Self-study: how a nanobody recognises MreC

The target is the rod shape-determining protein MreC from Streptococcus, possibly one domain of it: MSSGSNQALRENMLVTSGGFLVGRVSGVTRSSSHVDLLTCGKLFNLPIKVVDKKRSIYGNLKNFNTDSQLMIASEFNSSDPIEIGTKVYTSGLDGESVSGIVVGKVVTIKESPDKLKREIGIQLFADFSTIDYVDVLGEK
The starting binder is a nanobody, numbered sequentially along the chain shown: QVQLVETGGGLVQPGGSLRLSCTASGFTVIDYNMTWYRQAPGKQRELVAVIVRRSGPPNYTDSVRGRFTISRDNTKNMVYLQMNSLKPEDTAVYYCNVLSSDSWGQGTQVTVSS

Modelled complex:
Amino acid sequence: MSSGSNQALRENMLVTSGGFLVGRVSGVTRSSSHVDLLTCGKLFNLPIKVVDKKRSIYGNLKNFNTDSQLMIASEFNSSDPIEIGTKVYTSGLDGESVSGIVVGKVVTIKESPDKLKREIGIQLFADFSTIDYVDVLGEK
Amino acid sequence: QVQLVETGGGLVQPGGSLRLSCTASGFTVIDYNMTWYRQAPGKQRELVAVIVRRSGPPNYTDSVRGRFTISRDNTKNMVYLQMNSLKPEDTAVYYCNVLSSDSWGQGTQVTVSS
Repeated sequence: MSSGSNQALRENMLVTSGGFLVGRVSGVTRSSSHVDLLTCGKLFNLPIKVVDKKRSIYGNLKNFNTDSQLMIASEFNSSDPIEIGTKVYTSGLDGESVSGIVVGKVVTIKESPDKLKREIGIQLFADFSTIDYVDVLGEK
Repeated sequence: QVQLVETGGGLVQPGGSLRLSCTASGFTVIDYNMTWYRQAPGKQRELVAVIVRRSGPPNYTDSVRGRFTISRDNTKNMVYLQMNSLKPEDTAVYYCNVLSSDSWGQGTQVTVSS
């Protein structure tokens, strides 16, 4: 990304490719901007939701695990069941990030016996090996 | 060239067992998150089981947990699905895949019927 603040870019705007979340703007100068990709290893703390037909379970996107090649999310607000294969979206609960951007699907679930501590592994839908075009999305 | 070939399907009575096999070529199964999906007539393909790359643990949908076991044999470059206590609702075409792939083989038909 080499477009700076002259295009109304701001830190924490979400970045997508092919309609899938790939990262977030992490720095803006007068002549450039920097994007942290989901796979970079940094902590994102981005609010997300796991959406099953009639319910949403809210949590936070944390960081990419290079050993499993999965994006890790935790801090869920509910003990409601989560199934593998369920889609994950941005939730917008921080009042800053755009809601409804597709992140990926749930493929692993680690839970304590009382289901109060839950961590999921997400297969990201974006293809990070061949990013051709990106969209930068801010709040409306 | 990446190829995945599913075998081991068949007709079985309720309560029976089957072992599905997935032979991989063109890549090494231990380096990928490997999956089994299934598709029943008129339904969308659904994720059934995942085995996380390298030494990662298996994960299952609730409908098969405790009855199905995903495993791999890295020496033979194969992935398996052991299916026990089969029910009529398990009737489907079963597909093996790399978790991130949209390319599908022919699958293997499992039919659970009396």
Nothing here has been made or tested in a laboratory; the structures and the effects on binding alike are computed predictions.

The first mutant carries N33Y. Asn33 sits in CDR1, the first of the nanobody's three binding loops, and its side chain hydrogen-bonds to the backbone of the target's Ser68, in a loop. Describe the change in predicted affinity resulting from N33Y.

Predicted affinity falls, by a large margin. With Tyr33 the model no longer settles on a reliable placement, so no new contacts can be read. A likely reason is size: tyrosine is a much bulkier, aromatic side chain where a compact polar one had been making its bond. Asn33 stays.

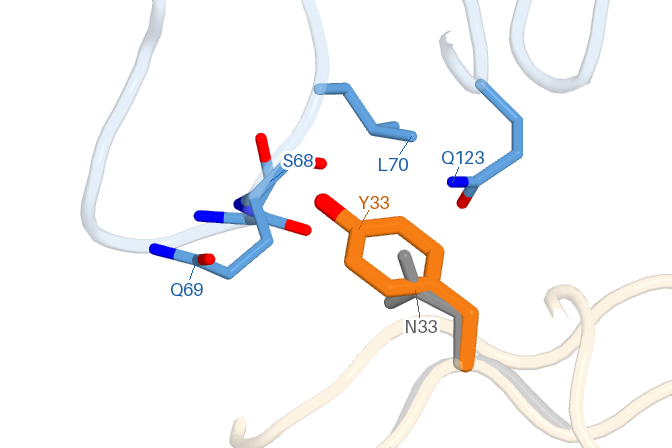
Close-up of N33Y laid onto the earlier design's pose: old side chain gray, new one orange, target residues Ser68, Gln69, Leu70 and Gln123 blue. The close-ups each come from a single predicted structure, whose polar contacts are dashed; a bond that most other predictions lack is treated as absent in the text.

The next mutant carries L99Q, in CDR3. Leu99 packs against the target's Val107 and Gln123, both on strands. Which direction does the affinity for the target move with L99Q?

Downward, and far, according to the prediction. The modelled complex loses its dependable arrangement, so what Gln99 might touch is unknown. Glutamine is similar in size to leucine but polar, so the loss probably reflects giving up a greasy side chain beside Val107. Leu99 is kept.

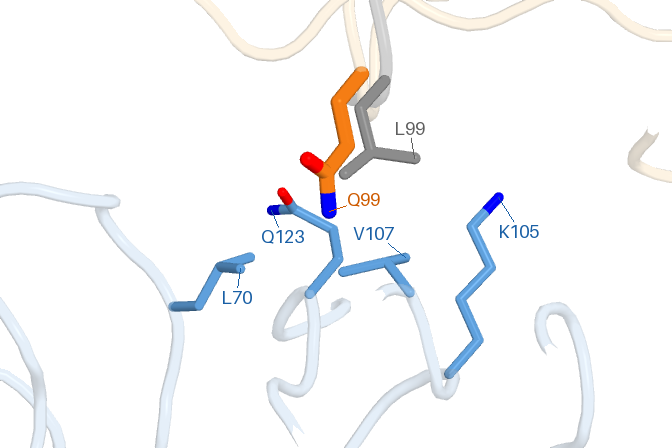
Close-up of L99Q laid onto the earlier design's pose, with target residues Leu70, Lys105, Val107 and Gln123.

Now two changes arrive together, P57E + S100G. Pro57, in CDR2, has no steady contact with the target, and Ser100, in CDR3, makes only a marginal one with Gln123. Rank P57E + S100G against the best design so far: which binds the target more strongly?

The best design so far is predicted to bind much more strongly, and it remains the reference. Neither Glu57 nor Gly100 can be placed with confidence. Because the changes come as a pair, this mutant alone cannot say which one does the damage, and the old contacts offer little explanation.

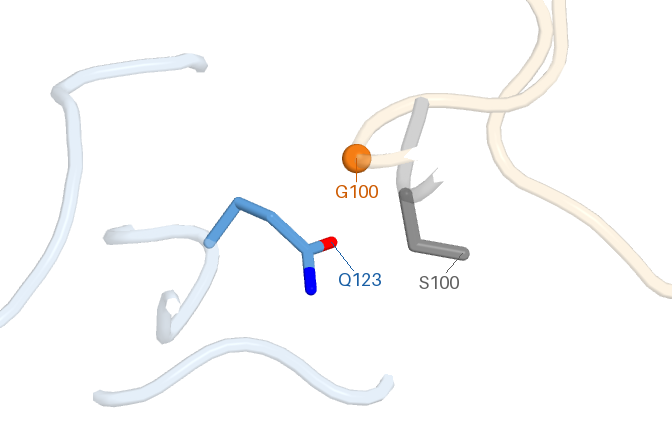
Close-up of S100G laid onto the earlier design's pose, with target residue Gln123.

R54L replaces a positively charged CDR2 residue with a greasy one. Arg54 has no steady contact with the target, although its neighbour Arg53 does. How does R54L alter the way the binder recognises the target?

Recognition is predicted to worsen, plainly though not as drastically as in the mutants above. The model gives no trustworthy position for Leu54. Since Arg54 was not holding on to anything in particular, the contacts do not explain the loss. Arg54 remains in place.

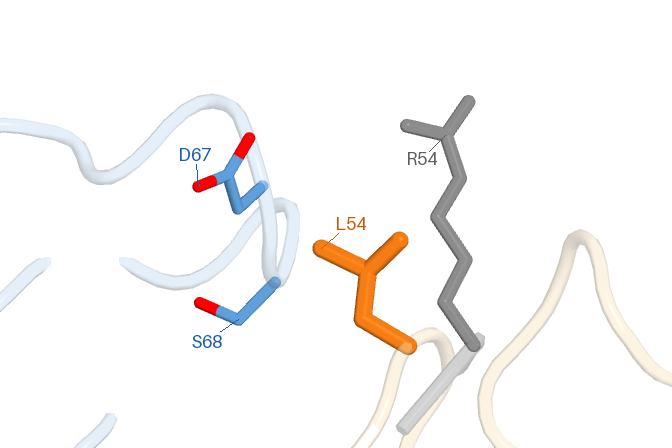
Close-up of R54L laid onto the earlier design's pose, with target residues Asp67 and Ser68.

Back in CDR3, L99R + S100E puts a positive charge and a negative charge side by side. Leu99 packs on the target's Val107 and Gln123; Ser100 only grazes Gln123. I'm worried L99R + S100E might wreck binding. Should I be?

Yes, binding is predicted to worsen greatly, and neither change is carried forward. No dependable pose emerges for Arg99 or Glu100. A charged side chain is a poor substitute for leucine next to Val107, which may account for part of the loss, but the share owed to S100E cannot be separated here.

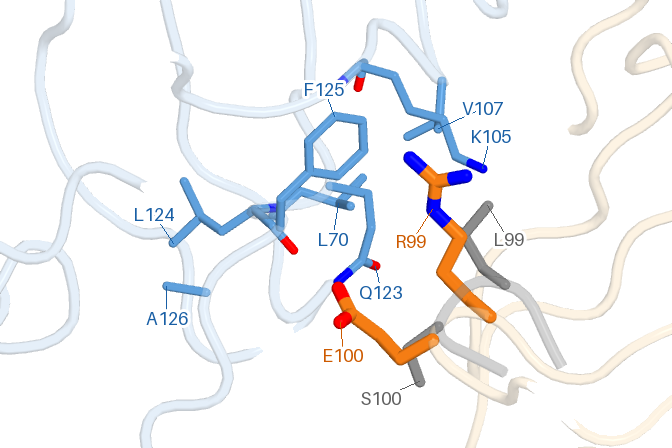
Close-up of L99R + S100E laid onto the earlier design's pose, with target residues Leu70, Lys105, Val107, Gln123, Leu124, Phe125 and Ala126.

N59K acts at the end of CDR2. Asn59 packs on the target's Thr108, and its side chain hydrogen-bonds to the backbone of Ile109; both lie on a strand. Would N59K hurt how this binder sticks to the target?

Yes, it's predicted to hurt, and severely. The model cannot seat the mutant reliably, so Lys59 has no contacts to report. Lysine is longer and charged, and probably suits this spot less well than a compact, neutral polar residue. Asn59 stays.

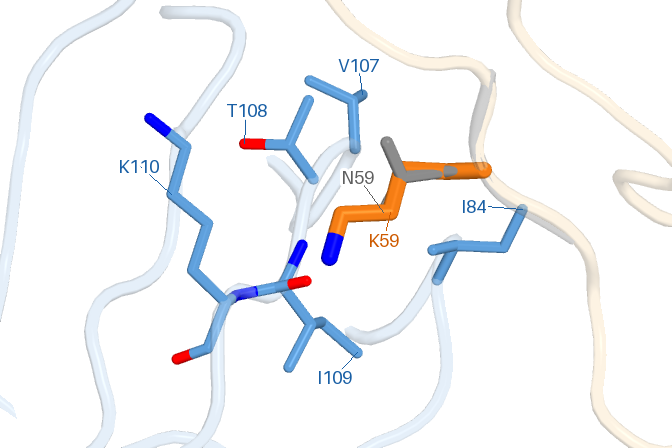
Close-up of N59K laid onto the earlier design's pose, with target residues Ile84, Val107, Thr108, Ile109 and Lys110.

R53Q + N59G changes two CDR2 residues that both work at the interface. Arg53 hydrogen-bonds through its side chain to the backbone of the target's Thr66 and Asp67 and packs on Ser68 and Gln69. Asn59 packs on Thr108 and bonds to the backbone of Ile109. Describe the change in predicted affinity resulting from R53Q + N59G.

Predicted affinity drops sharply, and the best design so far is unchanged. Neither new residue has a position worth trusting. Glutamine is shorter than arginine and uncharged, while glycine has no side chain to offer, so both changes plausibly cost something; the pair does not reveal how much each contributes.

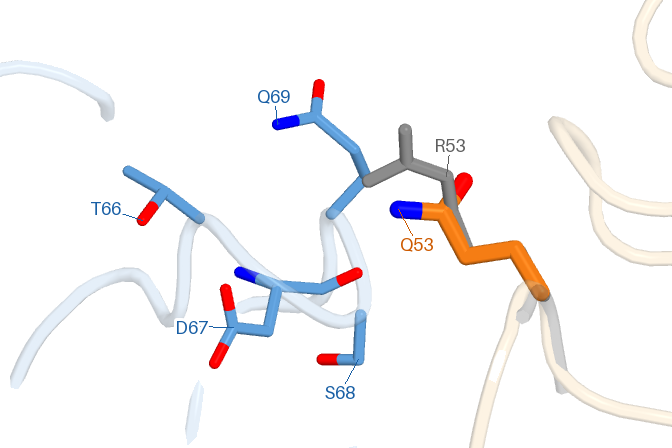
Close-up of R53Q laid onto the earlier design's pose, with target residues Thr66, Asp67, Ser68 and Gln69.

S100G now appears by itself. As before, Ser100 has only a slight contact with the target's Gln123. Which direction does the affinity for the target move with S100G?

Well downward, by prediction, so Ser100 stays. S100G alone is enough to give a large predicted loss, which means the earlier pairing with P57E says little about Glu57. Gly100 has no confident placement. Losing one marginal contact hardly seems to explain so large an effect, and the cause remains open.

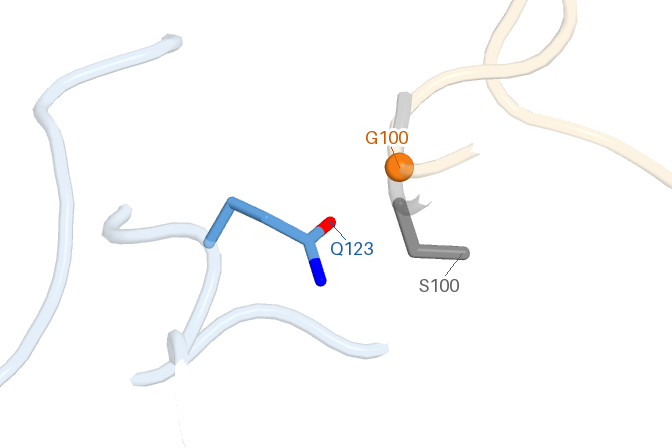
Close-up of S100G, with target residue Gln123.

L99V returns to the CDR3 position where leucine packs on the target's Val107 and Gln123. Valine is also greasy, but slightly smaller. Rank L99V against the best design so far: which binds the target more strongly?

The mutant is predicted to bind more strongly, and it becomes the best design so far. Val99 packs on Gln123, while Val50, an unchanged CDR2 residue, now packs on Val107. The smaller side chain may let the two valines share this patch while keeping it nonpolar.

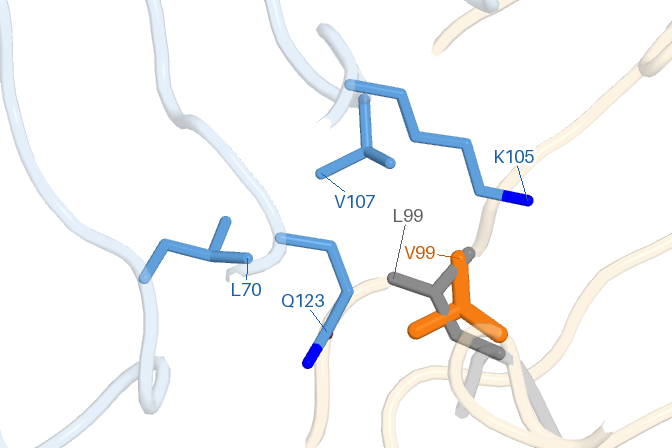
Close-up of L99V, with target residues Leu70, Lys105, Val107 and Gln123.

N59S is made on top of L99V. Asn59 still packs on the target's Thr108 and hydrogen-bonds to the backbone of Ile109. Serine is smaller but also polar. How does N59S alter the way the binder recognises the target?

Recognition is predicted to improve, and N59S is carried forward alongside L99V. Ser59 keeps the hydrogen bond to the backbone of Ile109, though its packing on Thr108 is not seen in this model. A small polar side chain seems to be enough here, perhaps because it holds the bond while taking up less room.

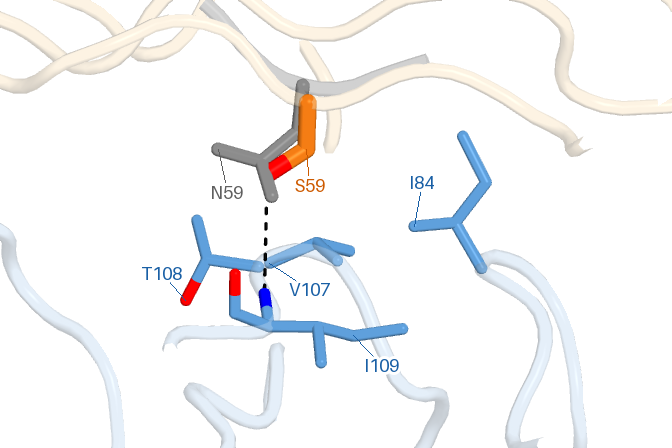
Close-up of N59S, with target residues Ile84, Val107, Thr108 and Ile109.

Y32N + P57E is the next pair. Tyr32, in CDR1, has no steady contact with the target, and Pro57 just brushes Lys110, a positively charged strand residue. I'm worried Y32N + P57E might wreck binding. Should I be?

No, the pair is predicted to enhance it, and both changes join the best design so far. Glu57 forms a salt bridge with the target's Lys110, a natural match of opposite charges, while Asn32 still has no steady contact. The salt bridge is a likely contributor, but neither change is tried alone on this background, so the credit stays shared.

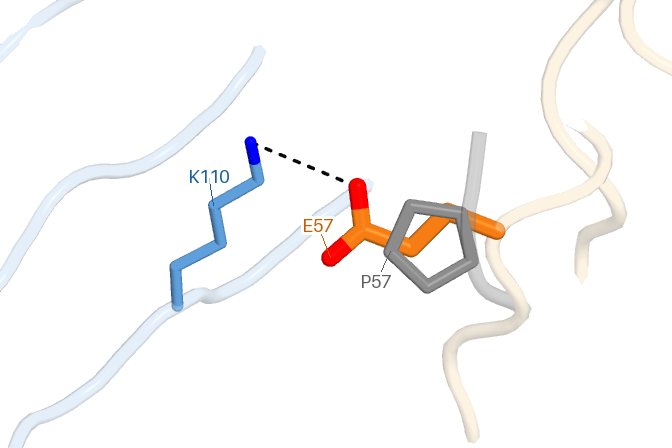
Close-up of P57E, with target residue Lys110.

S59F + V99Y places an aromatic ring at each of two positions already altered. In the current model, Ser59 packs on the target's Thr108 and bonds to the backbone of Ile109. Val99 packs on Val107 and Gln123, and its own backbone hydrogen-bonds to Lys105. Would S59F + V99Y hurt how this binder sticks to the target?

Yes, it's predicted to hurt a great deal, so Ser59 and Val99 stay. No reliable pose is found for Phe59 or Tyr99. Both are far bulkier than the residues they replace, which may be the trouble, but the pair cannot show which matters more.

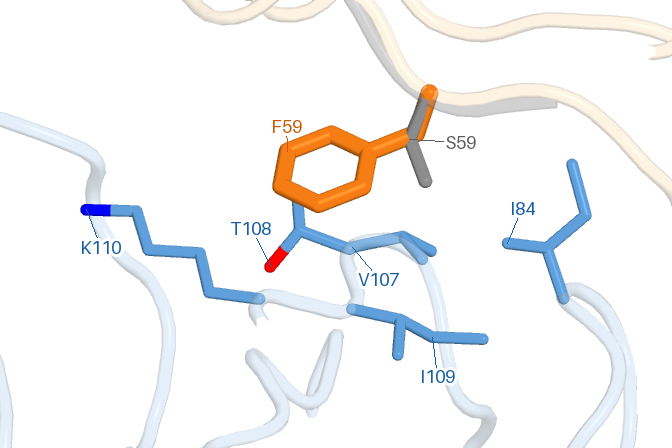
Close-up of S59F laid onto the earlier design's pose, with target residues Ile84, Val107, Thr108, Ile109 and Lys110.

R53N shortens the CDR2 arginine and removes its charge. Arg53 now hydrogen-bonds to the backbone of the target's Asp67 and packs on Asp67, Ser68 and Gln69. Describe the change in predicted affinity resulting from R53N.

Predicted affinity falls steeply, and Arg53 is retained. Asn53 keeps the hydrogen bond to the backbone of Asp67 and still packs on Ser68, but the packing on Asp67 and Gln69 is gone. The bond alone therefore does not appear to be enough; arginine's length and charge probably matter too.

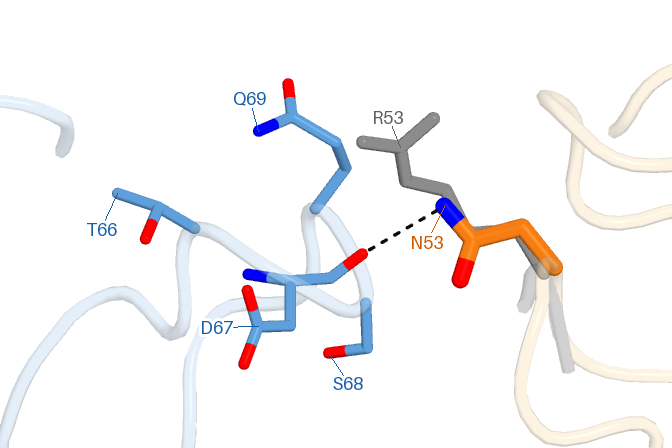
Close-up of R53N, with target residues Thr66, Asp67, Ser68 and Gln69.

S59L swaps the small polar residue for a greasy one. Ser59 packs on the target's Thr108 and holds the backbone of Ile109 with a hydrogen bond. Which direction does the affinity for the target move with S59L?

Downward, with a large predicted loss, so Ser59 stays. The model finds no convincing placement for Leu59. Leucine's side chain cannot hydrogen-bond, so it cannot replace serine's bond to Ile109, and it is larger as well.

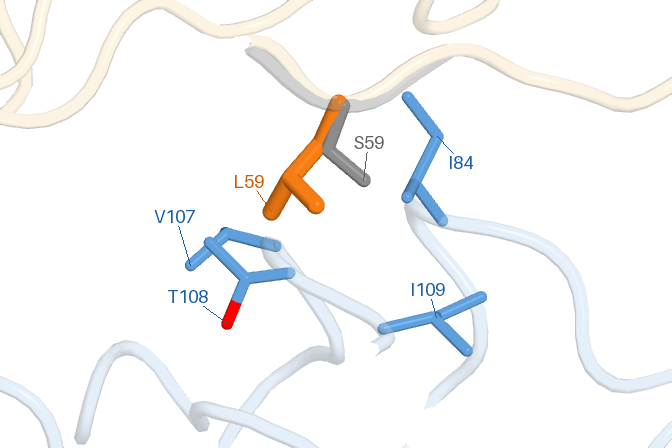
Close-up of S59L laid onto the earlier design's pose, with target residues Ile84, Val107, Thr108 and Ile109.

R53A cuts the same arginine back to a single methyl group. Arg53 bonds to the backbone of the target's Asp67 and packs on Asp67, Ser68 and Gln69. Rank R53A against the best design so far: which binds the target more strongly?

The best design so far is predicted to bind far more strongly, and it keeps Arg53. Ala53 packs only on Ser68. Elsewhere, Ser59 gains a hydrogen bond to the backbone of Val107, while Val99 stops packing on Val107. Alanine is probably too short and nonpolar to do arginine's work.

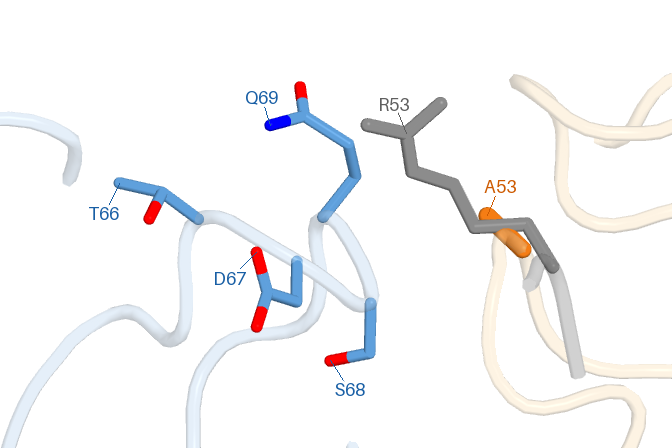
Close-up of R53A, with target residues Thr66, Asp67, Ser68 and Gln69.

The overall best is therefore the mutant that combines Y32N, P57E, N59S and L99V, predicted to bind far more strongly than the starting nanobody: QVQLVETGGGLVQPGGSLRLSCTASGFTVIDNNMTWYRQAPGKQRELVAVIVRRSGEPSYTDSVRGRFTISRDNTKNMVYLQMNSLKPEDTAVYYCNVVSSDSWGQGTQVTVSS

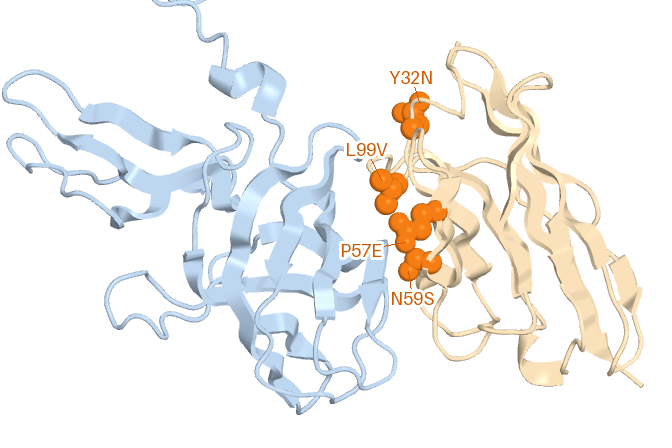
The whole final complex, with the target pale blue, the binder pale orange and the side chains that differ from the start shown as orange spheres.

What does this target want from a binder? The predictions favor a long, positively charged arginine at position 53, reaching the loop around Asp67 and Ser68 and the neighbouring Gln69; asparagine and alanine both fall well short. At position 59 they favor a small, neutral polar residue that bonds to the backbone of Ile109, with serine ahead of asparagine, and they disfavor lysine and leucine. At position 99 they favor a modest greasy side chain near Val107 and Gln123, with valine ahead of leucine and glutamine poor. Large aromatics at 59 and 99 look unwise, though they were tried only together.

Asn33 appears worth keeping for its bond to Ser68, at least over tyrosine. A negative charge at position 57 suits Lys110, with the caution that P57E succeeded only in company with Y32N. Ser100 and Arg54 are best left alone, even though their contacts do not show why: glycine at 100 and leucine at 54 are both predicted to weaken binding.